# Side-chain replacements in a minibinder against a GCN5-related N-acetyltransferase

The target was a GCN5-related N-acetyltransferase from Exiguobacterium.

Target sequence: MIRPLKATDYPELYRLQQQAYRVEADLIGATFFPPLLQSEAALHEEQPAGYITRLDERLVGALTVEGETITRLLVSPDSFRQGIATQLIRHTLEHQALRIVSTAALNEPAITLYRQFGFRPVHQVRRDAIVLVTLERDDALDV

Starting binder: MSYVERKKKEIFELVEKYKGLPVKERKKKMKEILEKVAREGGERAADVFEAFTNMELARLAEFAGTSFRAMLQAVLREGRKVRREARRRR

The predicted pose of the binder on its target:
């Protein structure tokens, strides 16, 4: 079941974040992946908001937002191919608009998923060795 | 020193100046800093926003009490706004 993220979830969210970001770093060939630098204390200070899902009482998926921007979409590596990311995006869109997300250009699975929800690439920039793509979603899709 | 290097230095001097504030005030200061850079630089402000290294973005994110991805999106959004305004004036 998908539910709102609560502050009591932050320790598990941190662990999920580290797991998912290690997989993303490997996927894009990054030896240095700055999202992994966030400490658990920094995550608590950020107070992220969004939605989570559990499988057998284990946190396996999270989508966080800041305004209408997706700031995280995390799925446990052990739970891939169960449609968790799709379910999180769909659930979030039932409760708010989503307009913007960024990801590495080499993260083709993420880009493919976002395109399925109407996000389109609008900008890219090189940050060190990594190309980052920003995707935007049209308001017309929220009618 | 280039315009970009000067502005990044100014930004991190302000970050250092305000690092002792509560996170709520640091978020406010970060927004003010970005808006000031955008006002002062015109199109060159976009060059500044696009020139942060990943380590520099991580430092800004920590200061602003936000995630790396959120900080990255914020600076890219400011850069896009500045470039759009520059196009309208041409």
């Amino acid at each position: 079941m998908i539910r709102p993220l609560k502050a009591t979830d932050y320790p598990e969210l941190y662990r999920l974040q580290q797991q998912a970001y290690r997989v993303e770093a490997d996927l894009i060939g990054a030896t240095f992946f700055p999202p992994l630098l966030q400490s658990e204390a920094a995550l608590h200070e950020e107070q992220p908001a969004g939605y989570i899902t559990r499988l057998d009482e284990r946190l396996v998926g999270a989508l966080t937002v800041e305004g209408e921007t997706i700031t995280r979409l995390l799925v446990s590596p052990d739970s891939f191919r169960q449609g968790i990311a799709t379910q999180l995006i769909r659930h979030t869109l039932e409760h708010q608009a989503l307009r913007i997300v960024s990801t590495a250009a080499l993260n083709e699975p993420a880009i493919t998923l976002y395109r399925q929800f109407g996000f389109r690439p609008v900008h890219q920039v090189r940050r060190d060795a990594i190309v980052l793509v920003t995707l935007e979603r049209d308001d017309a899709l929220d009618v | 020193m280039s315009y970009v290097e000067r502005k990044k230095k100014e930004i991190f001097e302000l970050v250092e100046k305000y690092k002792g504030l509560p996170v709520k005030e640091r978020k406010k200061k970060m927004k003010e800093i970005l808006e000031k850079v955008a006002r002062e630089g015109g199109e060159r402000a976009a060059d500044v926003f696009e020139a942060f290294t990943n380590m520099e973005l991580a430092r800004l994110a920590e200061f602003a009490g936000t995630s790396f991805r959120a900080m990255l999106q914020a600076v890219l959004r400011e850069g896009r706004k500045v470039r759009r305004e520059a196009r309208r004036r041409r």

All structures and binding changes here were predicted by computation, and none was observed experimentally.

## R26E

Here's what R26E did to the starting binder, the first reference: it sharply lowered predicted affinity. Binder Arg26, in helix 2, had formed a salt bridge with target Glu45, whereas the variant could not be placed reliably. Repulsion between the two glutamates was a plausible cause, and the replacement was dropped.

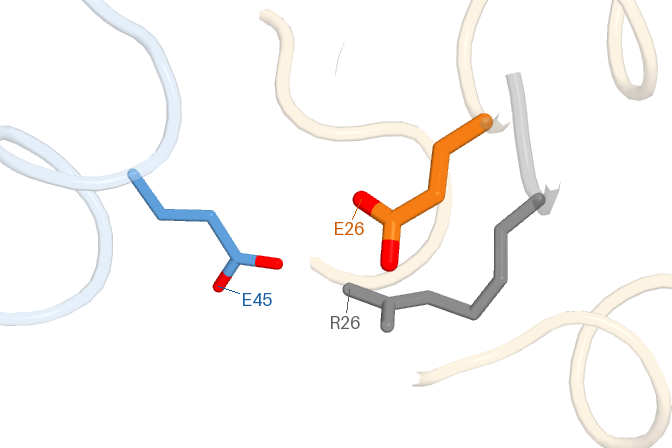
R26E beside target Glu45, with the old side chain gray, the new one orange and the target blue. Throughout, dashed lines are the polar contacts of just the one model drawn; the text counts only contacts that most of the models share.

## F52Q

With F52Q, predicted binding was severely compromised. Binder Phe52, in the loop after helix 3, had made a backbone hydrogen bond to target Arg127, and the variant gave no trustworthy complex. Glutamine has the same backbone, so the ring may have held the loop in shape. Phe52 stayed.

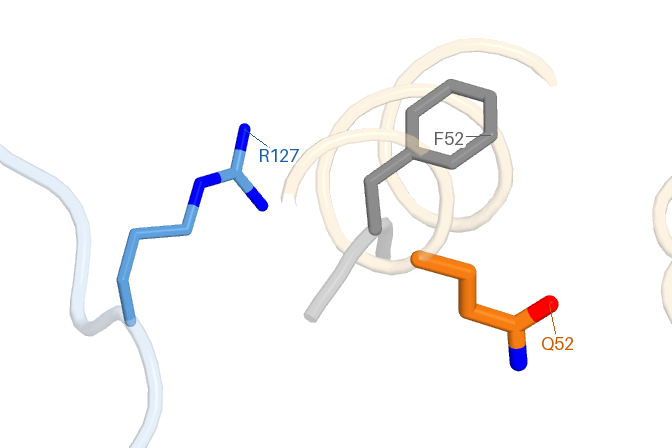
F52Q overlaid on the earlier design's pose, near target Arg127.

## N54L and L76A

As for N54L with L76A, the variant was predicted to bind much more tightly and became the reference. In binder helix 4, Asn54 had touched target Pro34 and hydrogen-bonded to Asp128. Leu54 lay against target Pro34, Arg127, Asp128 and Ile130, with a backbone hydrogen bond to Asp128.

In helix 5, Ala76 gave up leucine's contacts with target His123 and Val125, while binder Arg69 gained a hydrogen bond to the target Ser102 backbone. Leucine probably suited the nonpolar proline and isoleucine, though neither replacement was tested alone.

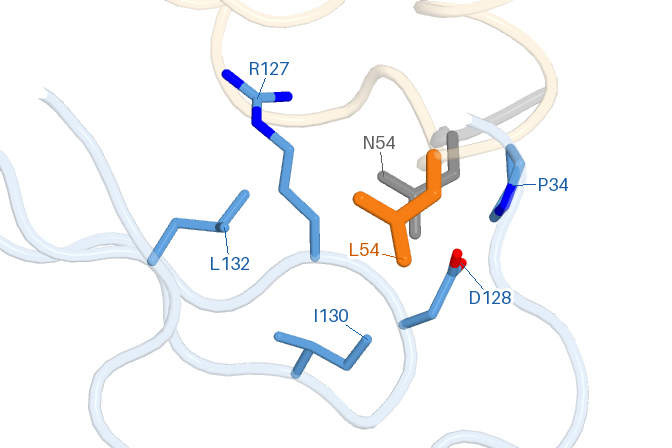
N54L among target Pro34, Arg127, Asp128, Ile130 and Leu132.

## R69Y and Q73A

The predicted outcome for R69Y with Q73A was a large gain of affinity, and both helix 5 replacements were kept. Binder Arg69 had paired with target Glu24 and contacted Thr71 and Ser102. Tyr69 hydrogen-bonded to target Glu24 and the Ala104 backbone, and nestled against Phe33, Pro35, Ser102 and Thr103.

Ala73 lost glutamine's hydrogen bond to target Thr134 but still touched Ile100 and bonded to Ser102 through its backbone. Elsewhere, binder Lys27 gained a salt bridge with target Glu66. Tyrosine plausibly helped by combining a broad ring with a polar tip, but the pair shared the credit.

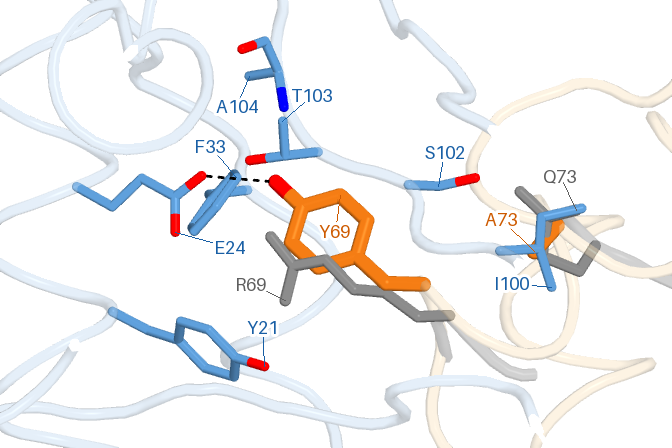
R69Y and Q73A with target Glu24, Phe33, Ile100, Ser102 and Ala104.

## L72E

L72E raised predicted affinity, and this variant became the reference. Binder Glu72, in helix 5, preserved leucine's packing against target Ser102 and Leu132 and added a salt bridge with Arg127. That charge pair likely explained the gain. Backbone hydrogen bonds from binder Phe49 and Leu54, lost in the previous variant, also returned, although Tyr69 lost its bond to target Ala104.

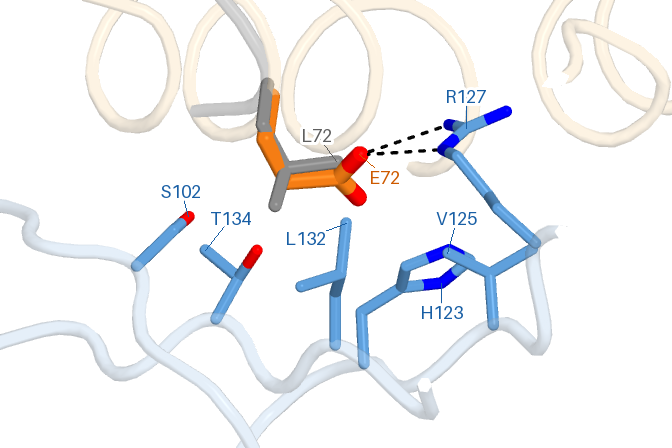
L72E with target Ser102, Arg127 and Leu132.

## F49G and R80V

With F49G and R80V, predicted binding was essentially untouched, so the reference stood. Binder position 49, in helix 3, kept its backbone hydrogen bond to target Arg127 even as glycine. In helix 5, Val80 still touched target Val122 and His123 but lost arginine's bond to the Val122 backbone and its salt bridge with Glu136, suggesting both were dispensable.

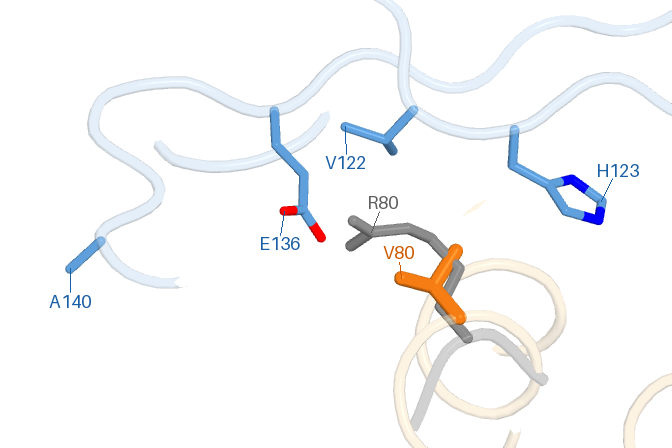
R80V near target Val122, His123 and Glu136.

## F68V and R80L

Regarding F68V with R80L, the variant was modelled to bind much like the reference and was set aside. Binder Phe68, in helix 5, had covered target Pro34, Pro35 and Leu132, while valine reached only Pro35. Leu80 retained only target Val122. The contacts did not explain why these losses were tolerated.

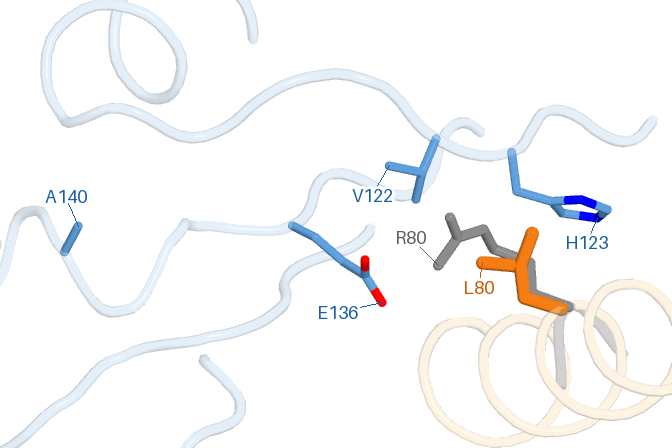
R80L near target Val122, His123 and Glu136.

## G65K and Y69R

For G65K with Y69R, the prediction was a large loss of affinity, and neither was kept. Binder Lys65, in a loop, touched target Glu45, where glycine had only grazed Glu46. Arg69 exchanged tyrosine's broad contacts for a hydrogen bond to the target Ser102 backbone. The binder shifted, and its Val23 and Arg26 left target Glu45. Losing the ring was the likelier cause, though removing a loop glycine could also have mattered.

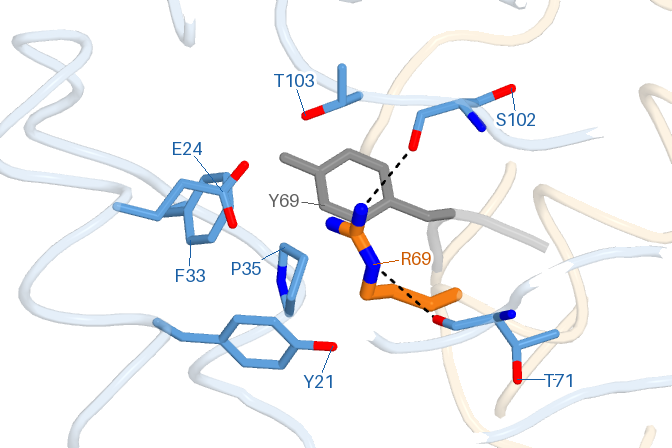
Y69R among target Glu24, Phe33, Pro35 and Ser102.

## F49W

Here's what F49W did: it left predicted affinity about the same, and the reference stayed. Binder Trp49 made the same backbone hydrogen bond to target Arg127 as phenylalanine, consistent with side-chain size mattering little here.

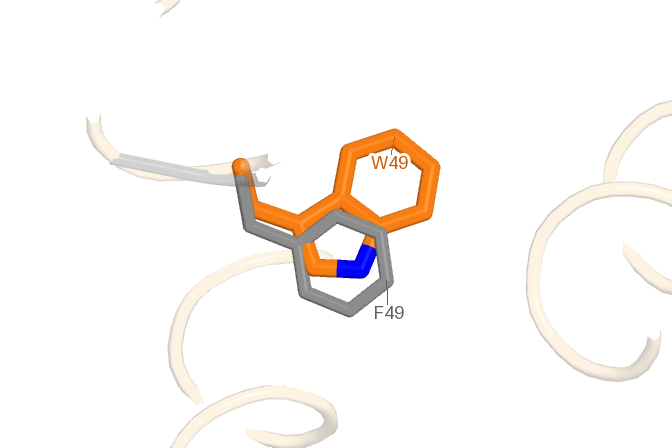
F49W, with no target residue near enough to draw.

## L14E and R80M

Making L14E and R80M left expected binding largely unaffected, and neither was adopted. Binder position 14, in helix 1, had no lasting target contact before or after. Met80 rested on target Val122 and His123 without arginine's polar bonds, again suggesting those added little.

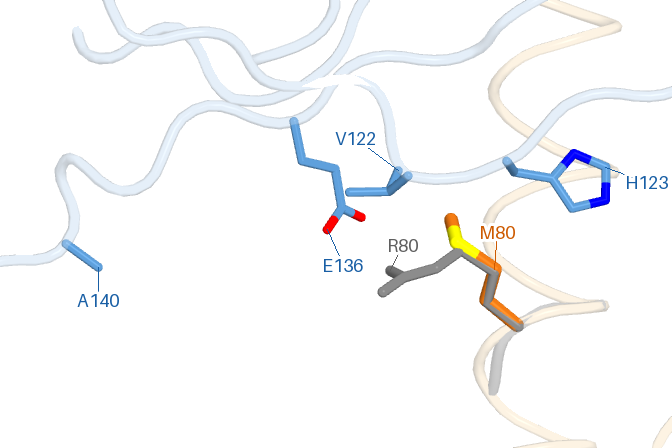
R80M near target Val122, His123 and Glu136.

## F49Y and T66R

As for F49Y with T66R, predicted binding roughly matched the reference, which was retained. Binder Tyr49 kept the backbone bond to target Arg127. In the binder loop, Arg66 replaced threonine's hydrogen bond to target Glu66 with a salt bridge. Any benefit may have been offset as binder Ser67 and Tyr69 lost packing against target Thr71 and Phe33, respectively.

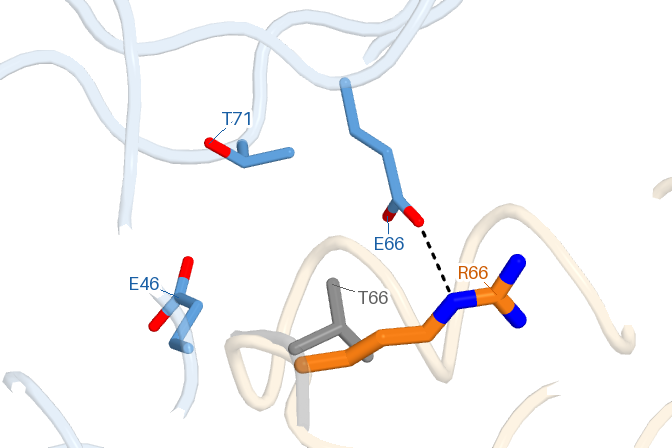
T66R with target Glu46, Glu66 and Thr71.

## Y69A and A70T

The computed outcome for Y69A with A70T was a steep loss of affinity, so both were discarded. Binder Ala69 touched only target Thr71, abandoning tyrosine's whole patch. Position 70 moved from target Thr71 to a hydrogen bond with Glu66, which lost its bonds to binder Lys27 and Thr66. The missing ring was again a suspect, alongside this rearrangement.

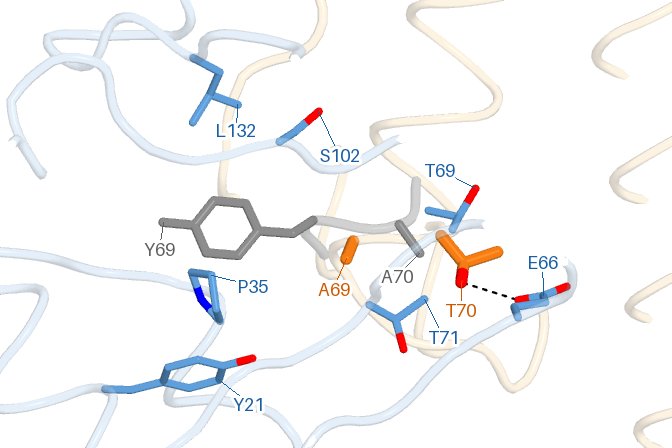
Y69A and A70T with target Pro35, Glu66, Thr71 and Ser102.

## R26Y and A58F

Together, R26Y and A58F kept predicted affinity about level, and the reference held. Binder Tyr26 lost the salt bridge with target Glu45. In helix 4, Ala58 had scarcely reached target Pro34, whereas Phe58 lay against Pro34, Leu37 and Gln38. Either the new packing compensated, or the bridge was worth little.

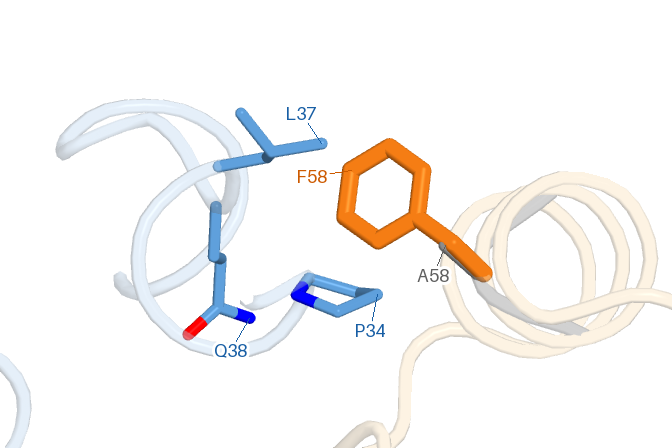
A58F with target Pro34, Leu37 and Gln38.

## R26K and A73Y

With R26K and A73Y, predicted binding was weakened, and the pair was dropped. Binder Lys26 preserved the bridge to target Glu45. Tyr73 touched target Ile100 and Thr134 but lost alanine's backbone bond to Ser102, and binder Tyr69, Glu72 and Ala76 each lost packing. The bulky ring may have crowded helix 5.

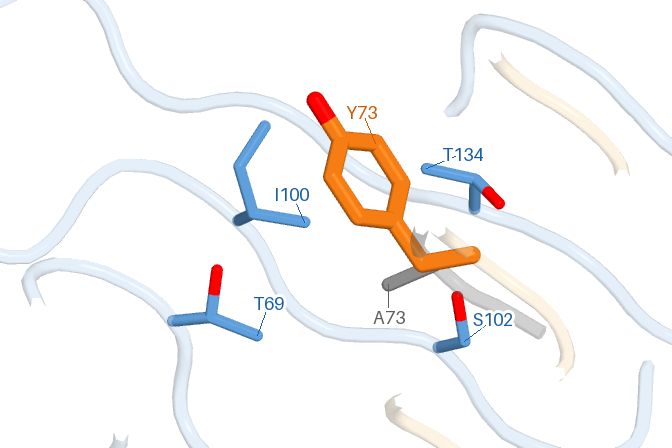
A73Y with target Thr69, Ile100, Ser102 and Thr134.

## F68L and R80L

Regarding F68L with R80L, the variant was expected to bind about as tightly as the reference and was not carried forward. Binder Leu68 kept only target Pro35, and Leu80 only Val122. Binder Arg84 took over the salt bridge with target Glu136, perhaps cushioning the change.

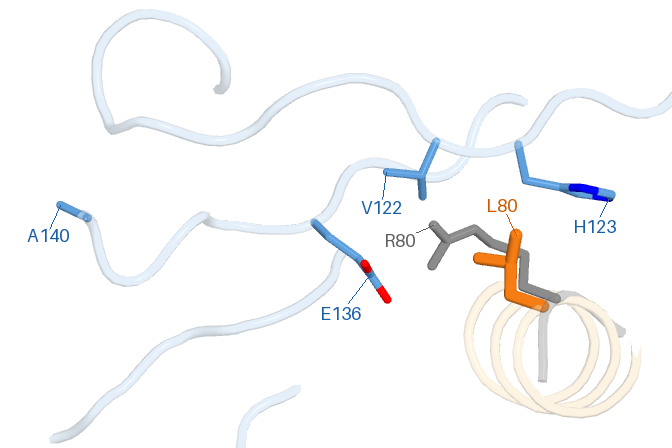
R80L beside target Val122, His123 and Glu136.

## T53R and L54R

For T53R with L54R, the prediction was no real change in affinity, so the reference remained. Binder loop residue Thr53 had only brushed target Arg127 and Asp128, and now both arginines formed salt bridges with Asp128. Arg54 also retained leucine's packing against target Phe32, Pro34 and Ile130, presumably through its aliphatic stem. The cost of desolvating the charges may have cancelled their benefit.

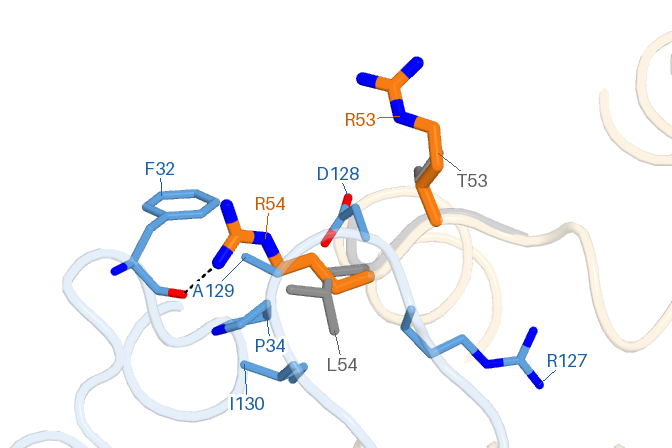
T53R and L54R with target Phe32, Pro34, Asp128 and Ile130.

## F49D and F68V

Here's what F49D and F68V did: they lowered predicted affinity, and neither was kept. Binder Asp49 preserved the backbone bond to target Arg127, while Val68 lost target Pro34 and Leu132. F68V had been tolerated alongside R80L with similar losses, which pointed to aspartate or the combination. The contacts offered no clear mechanism.

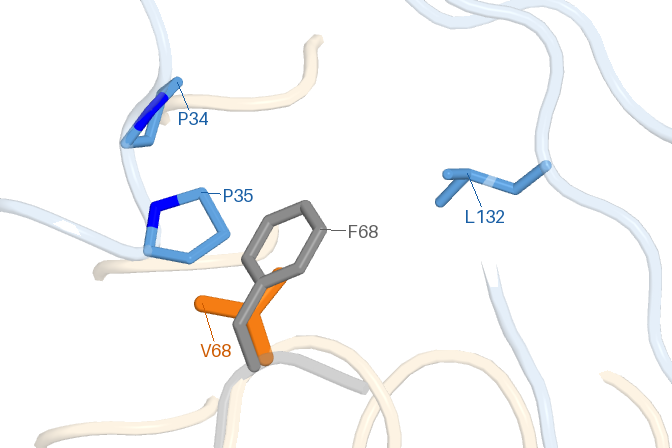
F68V with target Pro34, Pro35 and Leu132.

## What the target wanted from a binder

The best design carried N54L, R69Y, L72E, Q73A and L76A, and its predicted binding was far stronger than the start's.

Final binder: MSYVERKKKEIFELVEKYKGLPVKERKKKMKEILEKVAREGGERAADVFEAFTLMELARLAEFAGTSFYAMEAAVAREGRKVRREARRRR

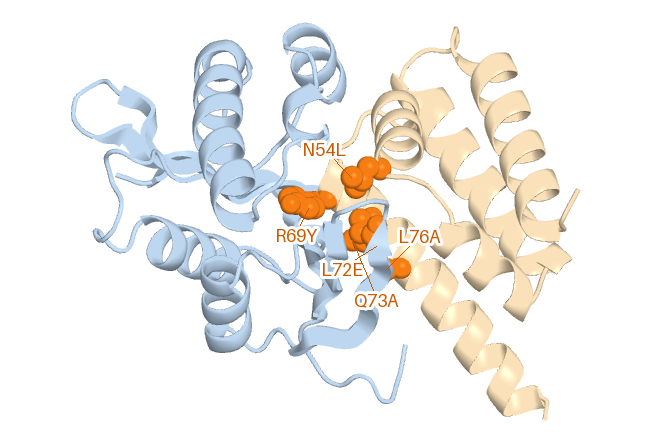
The final complex, with the target pale blue, the binder pale orange and side chains differing from the start as orange spheres.

The predictions favored an interface centered on binder helix 5: tyrosine at 69 against target Glu24, Phe33 and Pro35, glutamate at 72 facing target Arg127, and small residues at 73 and 76. Only Glu72 was shown to help on its own. They also favored phenylalanine at binder position 52 and a side chain at 54, leucine or arginine, able to pack against target Pro34 and Ile130.

Binder positions 49, 68 and 80 tolerated several side chains, and extra salt bridges did not reliably help. The predictions argued against glutamate at 26 and glutamine at 52 and, from paired replacements only, against removing Tyr69, adding bulk at 73 or placing aspartate at 49.